The target is a CC_3452 family protein from Sphingomonadales, or possibly one domain of it: MEESFMLRAATLSLAFVAAPTFAQSYYHAEPEVQPAQARFLVRENIWRCDSRACQSARTAARPAIVCQTLVREVGRLRSFSVEGRAFAAEELESCNMRARQN

The starting binder is a nanobody, numbered sequentially along its chain: EVQLVESGGGLVQPGGSLRLSCAASGFTFRQYAMAWFRQAPGKEREGVSGIIIAFGDTYYADSVKGRFTISSDNAKNTVYLQMNSLRPEDTAVYYCARLVRAVGGELDPDYVDYWGKGTLVTVSS

This is the structural model for those sequences.
């Protein structure tokens, strides 16, 4: 709880910036390696990435599936959050096991 | 129900132009990417152009780059393909497609979950 809350508070220091039209940051992920593509679609999630993180809106798929689909595209993640709540280490590693090994 | 309805095909002379339209309905347009594929007689269906609707990012096959322009009117849920400087090898049935994967301009039919019926483009003297 406190770690998730602290991380969320630190990352939200930019709360005064107007959100883009695609603005809901339901998913927040930090890839270990910066993705080659800054903006992409995998399944039904539209992802927008900057140098540190990727964000996407809520879709119908369960969060674990969203994570697994993302790691197949961008590789392993350092973190994955749903509505500001970070996956625990075990959940994240289960997701990261789906990353492509090429 | 997802529907993709193409229009604008026809017969043109080499060097001519056509504009294809694809009216989309039955889904949240902004959540997807849209593409044009084409299939010439005796050939496999190939990607022509794609657009990620939310971002406006566009992609083109090398064979059409500089001649074709994809665009969308998001208020009308419509995708366009402006085809200029048409050549006989552009003769094909053109299909509107909804993509469930759009990464780095890759246009693979396996990433299509809905196809339109197609519109015929014939480029001939």

Every structure and binding outcome here comes from a computed prediction of the interface, and none has been measured.

The first step is p.Tyr32Arg in the binder's CDR1, where the tyrosine packs against the target's loop residue Glu44 and hydrogen bonds to it. The modelled interface improves, and this variant becomes the working design. Arg32 only grazes target Leu41, Arg43, Glu44 and Ile46, while binder Ile52 picks up packing on target Phe40. A positive charge near Glu44 may help, though no salt bridge appears.

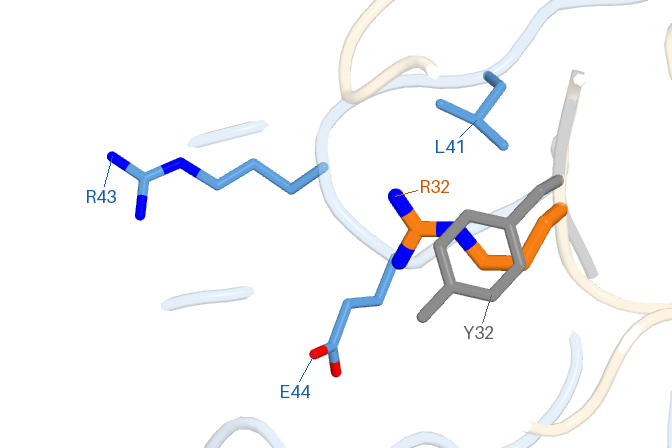
The p.Tyr32Arg swap beside target Leu41, Arg43 and Glu44, with the old side chain gray, the new one orange and the target blue. In every panel, a dashed line is a polar contact in that particular model; a bond that most other predictions lack is treated as absent in the text.

Next come p.Arg101Lys and p.Val103Met in CDR3. The arginine forms a salt bridge with Glu73 on a target helix, and the valine packs against target Gln37, Phe40 and Glu73. The pair underperforms in silico and is dropped. Lys101 keeps the salt bridge and binder Gly104 gains a backbone hydrogen bond to Gln37, but Met103 packs only on Phe40. The compact, branched valine may fit this spot better.

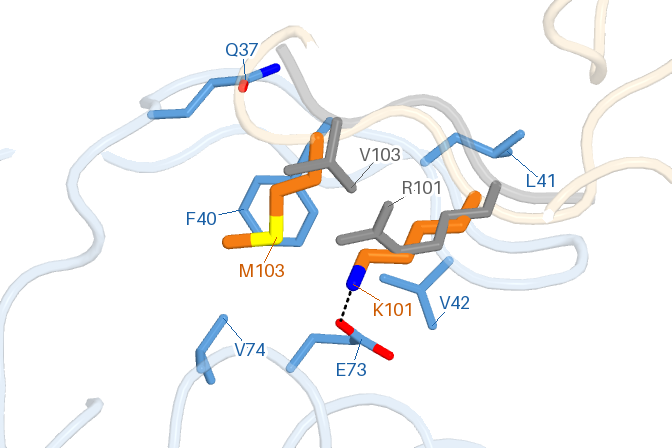
The swaps p.Val103Met and p.Arg101Lys near target Gln37, Phe40 and Glu73.

The following step combines p.Arg101Tyr with p.Gly104Asn, replacing the salt-bridging arginine and a CDR3 glycine that just brushes target Gln37. The modelled interface deteriorates sharply. Tyr101 packs on target Val42, and both the Asn104 backbone and binder Tyr59 hydrogen bond to Gln37. The lost salt bridge or the lost glycine could be responsible.

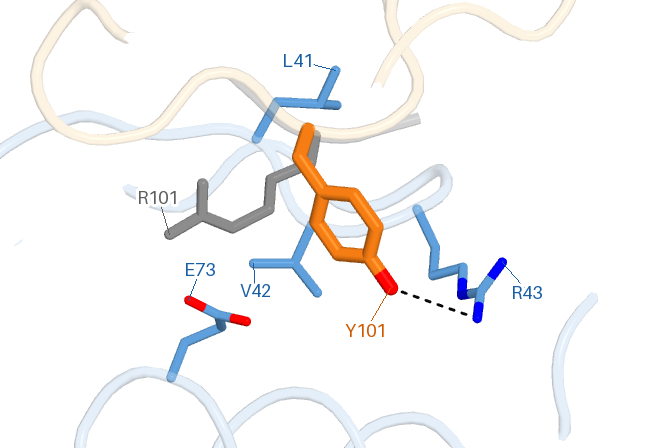
The p.Arg101Tyr swap with target Leu41, Val42, Arg43 and Glu73.

Then p.Gly104Ala is tried alone, adding just a methyl group to the residue beside target Gln37. It underperforms by a wide margin in silico. Ala104 makes a backbone hydrogen bond to Gln37, but binder Phe55 loses its packing on target Trp47. Such a large cost suggests that the loop needs glycine's backbone freedom or its lack of bulk.

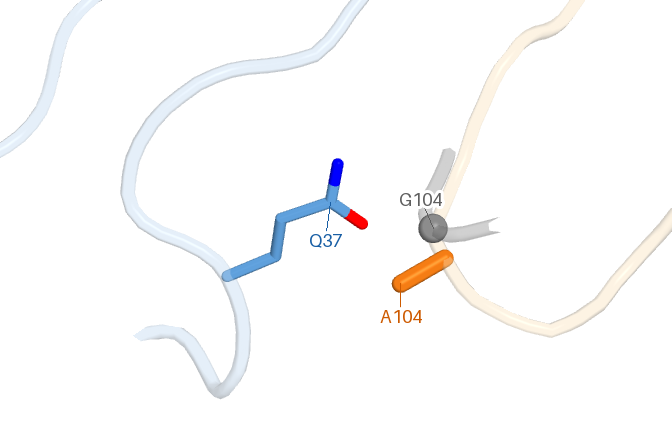
The p.Gly104Ala swap next to target Gln37.

Three swaps now go in together: p.Ile52Leu, p.Arg101Tyr and p.Ala102Leu. Ile52 in CDR2 rests on target Phe40, Arg101 pairs with Glu73, and Ala102 makes a backbone-to-backbone hydrogen bond with Leu41 in a target strand. This variant outperforms the working design in silico and replaces it.

Leu52 packs on target Arg39, Phe40 and Ile46, and Leu102 keeps the backbone bond. Tyr101 lies against Val42 and Glu73 and hydrogen bonds to the latter. Elsewhere, binder Gln31 bonds to the backbone of target Arg58, while binder Ala33 and Ala54 pack on Leu41 and Ile46, respectively. Broader packing probably helps, though no single swap can take the credit. The salt bridge is evidently dispensable here, which shifts suspicion for the earlier tyrosine variant onto Asn104.

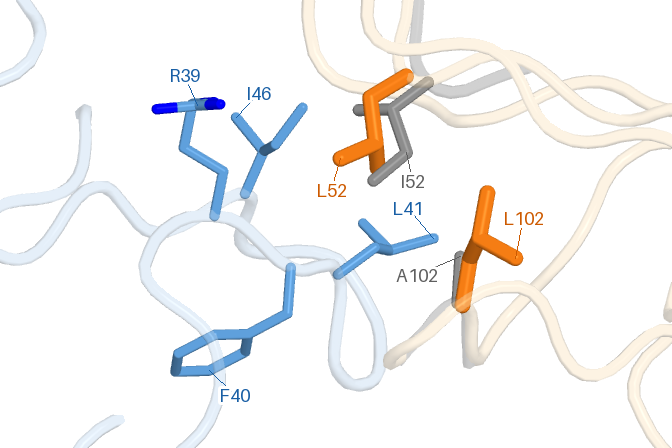
The swaps p.Ile52Leu and p.Ala102Leu against target Arg39, Phe40, Leu41 and Ile46.

In CDR2, p.Leu52Ser and p.Asp57Asn replace the leucine lying on the target's strands and an aspartate that packs and forms a salt bridge with target Arg39. The modelled interface deteriorates severely, and the binder can no longer be placed reliably. Giving up both a hydrophobic contact and a charge pair is the likely cause.

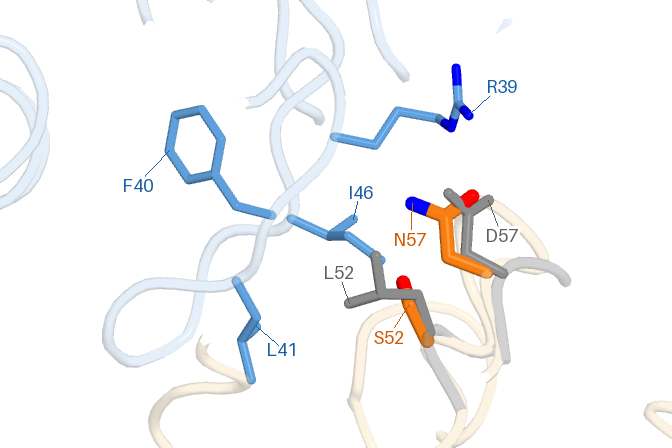
The swaps p.Leu52Ser and p.Asp57Asn, overlaid on the earlier pose near target Arg39, Phe40, Leu41 and Ile46.

The swap p.Leu99Ala shortens a CDR3 side chain that has only glancing contact with target Leu41. In silico, it underperforms. Ala99 touches Leu41 just as lightly, so the contacts offer no explanation; perhaps the leucine supports the loop itself.

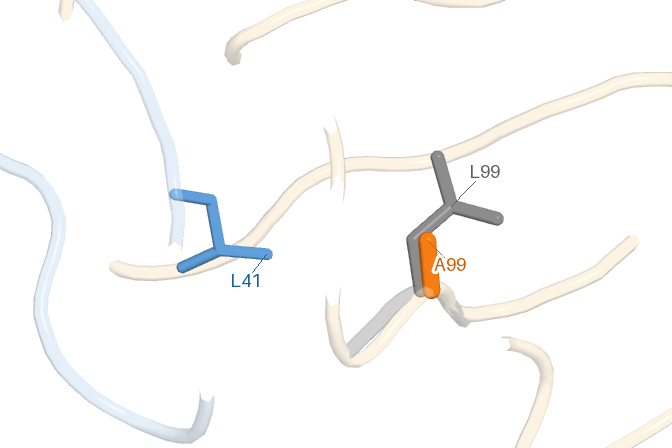
The p.Leu99Ala swap near target Leu41.

With p.Tyr59Thr, the step changes a CDR2 tyrosine that skims target Arg39. The modelled interface deteriorates. The threonine makes no consistent contact, and binder Ala54 comes off target Ile46, although binder Leu52 gains packing on Leu41. The ring may help position CDR2 against the target.

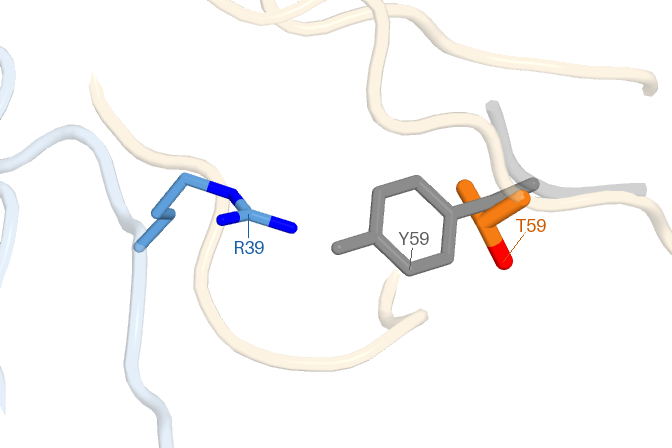
The p.Tyr59Thr swap near target Arg39.

The next step brings p.Tyr59Phe, p.Leu99Ile and p.Tyr101Trp. The first two old residues lightly touch target Arg39 and Leu41, respectively, while Tyr101 packs on Val42 and bonds to Glu73. The trio falls far short of the working design in silico. Phe59 has no lasting contact, Ile99 still grazes Leu41, and Trp101 only brushes Leu41 and Glu73. Binder Gln31 also loses its bond to target Arg58. Tryptophan, bulkier and lacking a hydroxyl, seems a poor substitute, though the other swaps may contribute.

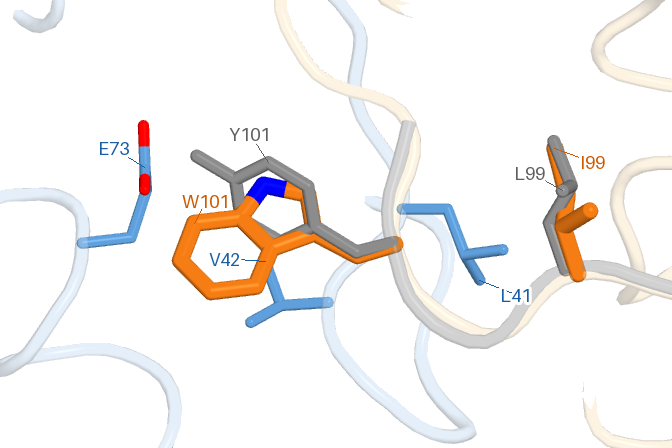
The swaps p.Tyr101Trp and p.Leu99Ile with target Leu41, Val42 and Glu73.

Then p.Ile53Pro and p.Gly104Asp alter a CDR2 residue at the edge of target Ile46 and the glycine by target Gln37. A steep deterioration of the modelled interface follows. Asp104 packs on Gln37 and hydrogen bonds to it, but Pro53 makes no stable contact. Binder Leu52 leaves target Arg39 and Phe40, and Gln31 loses its bond to Arg58. Both swaps restrict the backbone, so either could distort a binding loop.

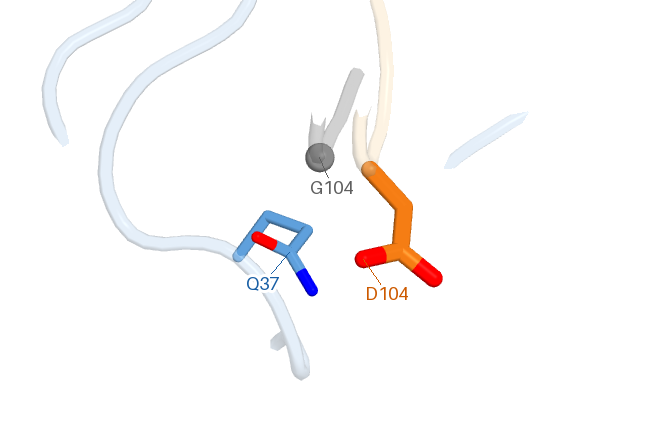
The p.Gly104Asp swap beside target Gln37.

The pair p.Leu52Ile and p.Asp110Lys restores the original residue at 52, where leucine contacts target Arg39, Phe40 and Ile46, and reverses a CDR3 charge that has no regular target partner. The modelled interface improves, and both swaps join the working design. Ile52 packs on Phe40 and Ile46, Lys110 stays clear of the target, and binder Ala54 loses its packing on Ile46. These contacts do not account for the gain, which might come from isoleucine's shape or an indirect effect of the charge.

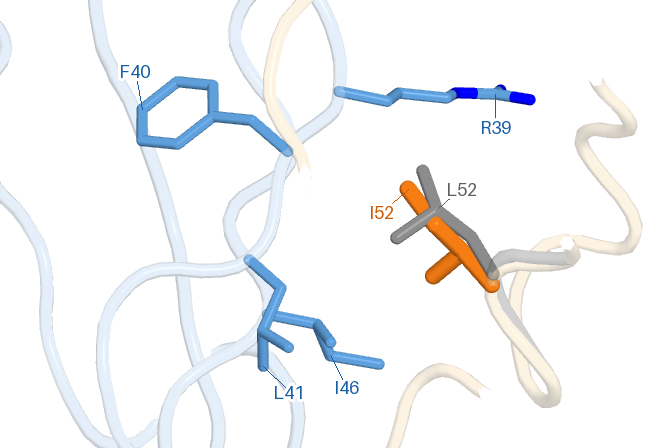
The p.Leu52Ile swap against target Arg39, Phe40, Leu41 and Ile46.

Next, p.Gln31Asn shortens the CDR1 side chain that bonds to the backbone of target Arg58, and p.Gly104Val puts a branched residue in place of the glycine near target Gln37. The variant underperforms drastically in silico, with no trustworthy binding pose. Asparagine may be too short to make the bond, but given the alanine result, Val104 alone could explain the loss.

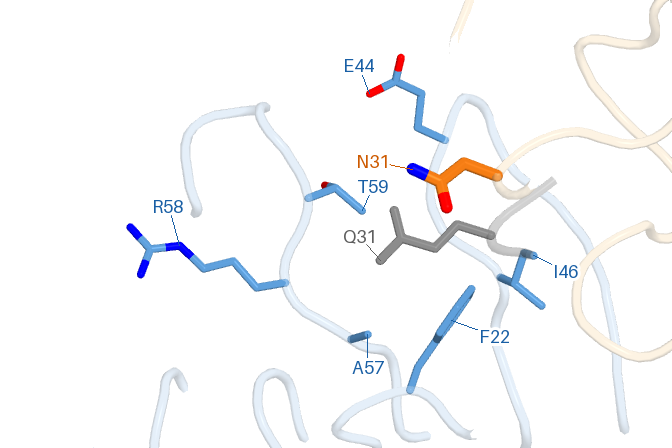
The p.Gln31Asn swap near target Phe22, Glu44, Ile46 and Arg58.

Another step joins p.Tyr59Phe, p.Leu99Arg and p.Leu102Val. Tyr59 and Leu99 sit lightly against target Arg39 and Leu41, and Leu102 pairs its backbone with Leu41. Here the modelled interface deteriorates greatly, leaving the binder's placement uncertain. A charge beside hydrophobic Leu41 may be unwelcome, or branching at 102 may disturb the backbone pairing; the effects cannot be separated.

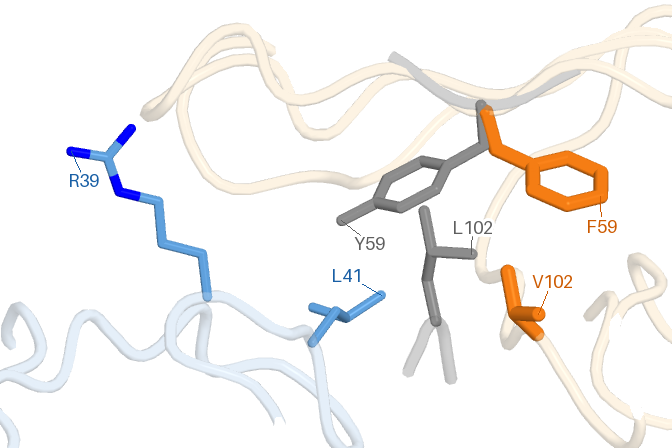
The swaps p.Leu102Val and p.Tyr59Phe, overlaid on the earlier pose near target Arg39 and Leu41.

The swaps p.Arg32Ser, p.Tyr59Leu and p.Gly104Gln all replace residues with faint contacts: Arg32 with target Arg43, Glu44 and Ile46, Tyr59 with Arg39, and Gly104 with Gln37. Together they underperform heavily in silico. Ser32 grazes Ile46, Leu59 finds no steady partner, and Gln104 brushes target Ala36 and Gln37. Binder Gln31 loses its bond to Arg58, Tyr101 its packing on Glu73, and Val103 its packing on Gln37. The glycine is again a suspect, but all three positions may help hold their neighbours in place.

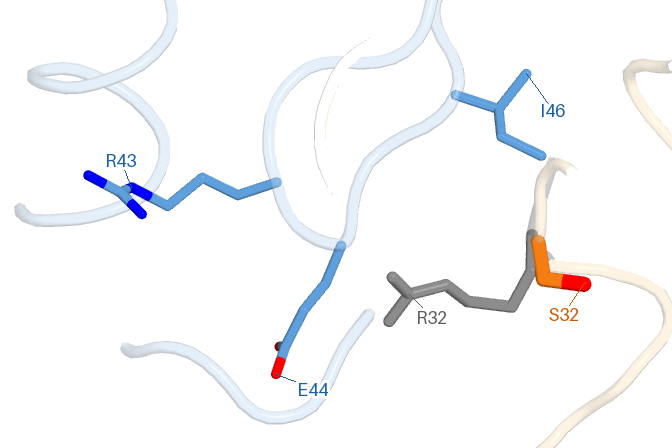
The p.Arg32Ser swap with target Arg43, Glu44 and Ile46.

On its own, p.Gln31Ile replaces the amide that bonds to the backbone of target Arg58. The modelled interface deteriorates markedly. Ile31 only skims target Leu41, Glu44, Ile46 and Thr59. Its side chain cannot hydrogen bond and finds no firm packing in exchange, which likely explains the loss.

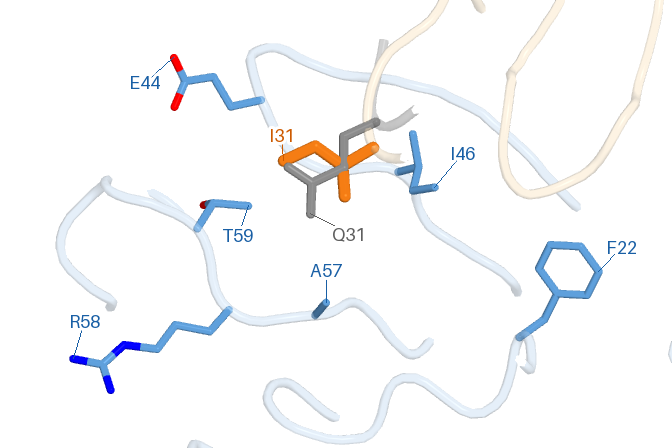
The p.Gln31Ile swap among target Phe22, Glu44, Ile46, Arg58 and Thr59.

Three aromatic swaps follow: p.Gln31Phe, p.Ala54Phe and p.Phe55Tyr. Besides Gln31's bond to target Arg58, they affect two CDR2 residues: Ala54, now resting on target Phe22, and Phe55, which packs across Gln24, Arg39, Ile46, Trp47 and Arg48. This combination underperforms in silico. Phe31 packs on Phe22, Phe54 merely grazes Ile46, and Tyr55 gains a hydrogen bond to Gln24 but loses Trp47. Binder Ile52 adds packing on Arg39. The new contacts may partly offset the lost ones, since the drop is milder than with Ile31.

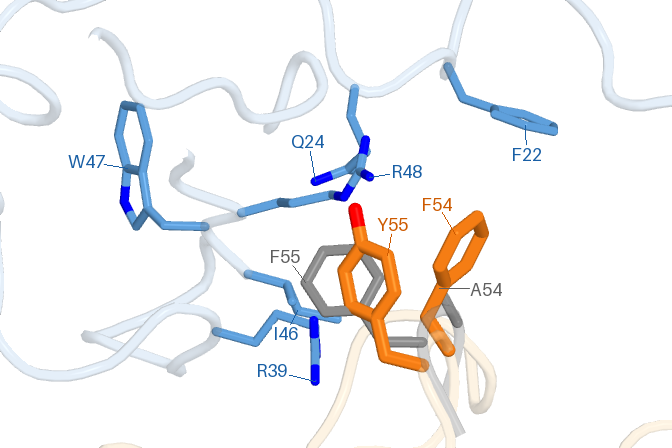
The swaps p.Phe55Tyr and p.Ala54Phe near target Phe22, Gln24, Arg39, Ile46, Trp47 and Arg48.

The step with p.Arg30Ser, p.Gln31Asp and p.Val103Ile changes a CDR1 arginine lying on target Phe22, the glutamine bonded to Arg58, and the valine against Gln37, Phe40 and Glu73. The modelled interface deteriorates a great deal. Ile103 keeps the valine's partners, but Ser30 only brushes target Ile46, and Asp31 grazes Leu41, Glu44 and Ile46. That points toward CDR1, where both contacts vanish and an acid now sits near acidic Glu44.

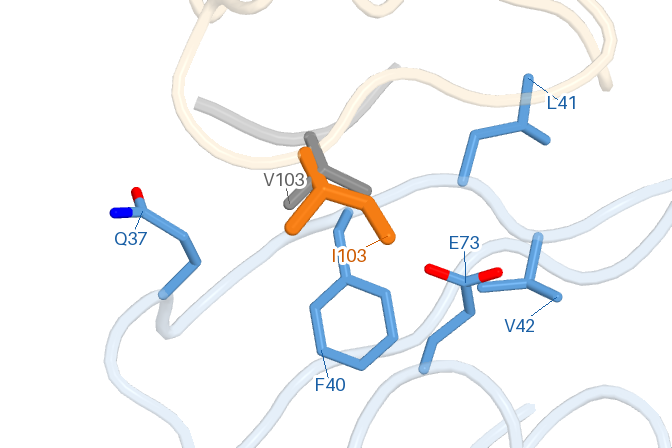
The p.Val103Ile swap with target Gln37, Phe40 and Glu73.

Then come p.Arg30Ile, p.Tyr59Thr and p.Leu99Ile, replacing the arginine on target Phe22 and the light contacts with Arg39 and Leu41. In silico, the variant underperforms badly. Ile30 just touches target Ile46, binder Thr59 has no consistent contact, and Ile99 still skims Leu41. Binder Arg32 does gain a salt bridge to target Glu44. Threonine at 59 was already costly alone, and losing Phe22 plausibly adds to that.

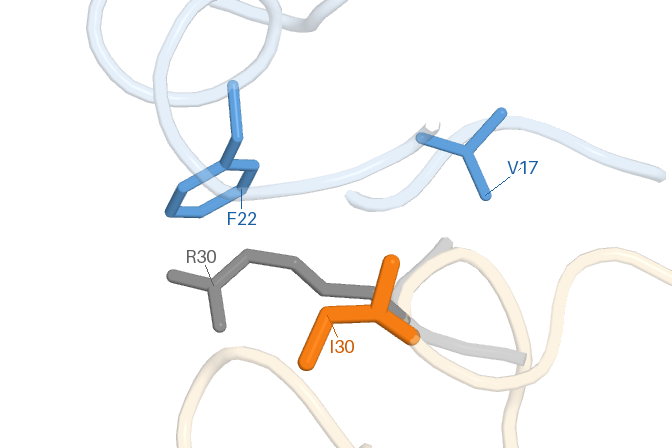
The p.Arg30Ile swap near target Val17 and Phe22.

The best design overall is the one reached with p.Leu52Ile and p.Asp110Lys. It differs from the start by p.Tyr32Arg, p.Arg101Tyr, p.Ala102Leu and p.Asp110Lys, far outperforms it in silico, and has a confidently predicted interface.

Its sequence is: EVQLVESGGGLVQPGGSLRLSCAASGFTFRQRAMAWFRQAPGKEREGVSGIIIAFGDTYYADSVKGRFTISSDNAKNTVYLQMNSLRPEDTAVYYCARLVYLVGGELDPKYVDYWGKGTLVTVSS

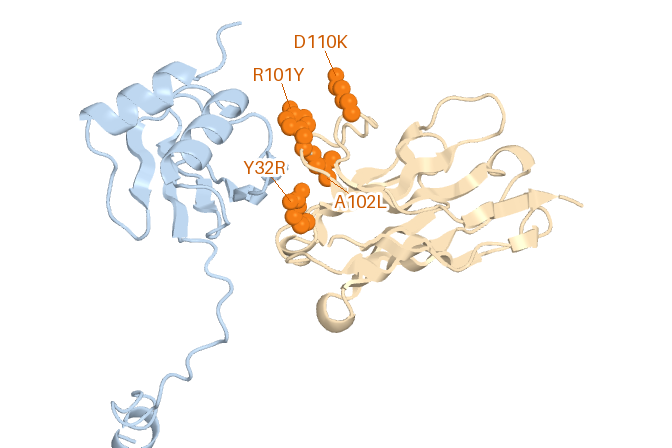
The whole final complex, with the target pale blue, the binder pale orange and side chains that differ from the start as orange spheres.

Against this target, the predictions favor a CDR3 whose backbone pairs with target Arg43 and Leu41 through binder Val100 and Leu102. Beside these, they favor a tyrosine at 101 to pack on Val42 and hydrogen bond to Glu73, and a compact hydrophobic residue at 103 against Gln37, Phe40 and Glu73.

In CDR2, the preferred set is isoleucine or leucine at 52 on target Phe40 and Ile46, phenylalanine at 55 across the patch around Trp47, and aspartate at 57 facing Arg39. In CDR1, it is glutamine at 31 reaching the target's Arg58 backbone, with arginine at 32 nearby. Binder Arg30 and Ala54 rest on target Phe22, and Ala33 on Leu41. Many of these preferences rest on combined swaps, and Val100 and Ala33 were never varied.

The predictions argue against any side chain at binder position 104, against losing the amide at 31, and against shrinking Tyr59 or Leu99, even though those two hardly meet the target. An extra hydrogen bond to target Gln37 is a poor guide, since every variant that gained one underperformed in silico.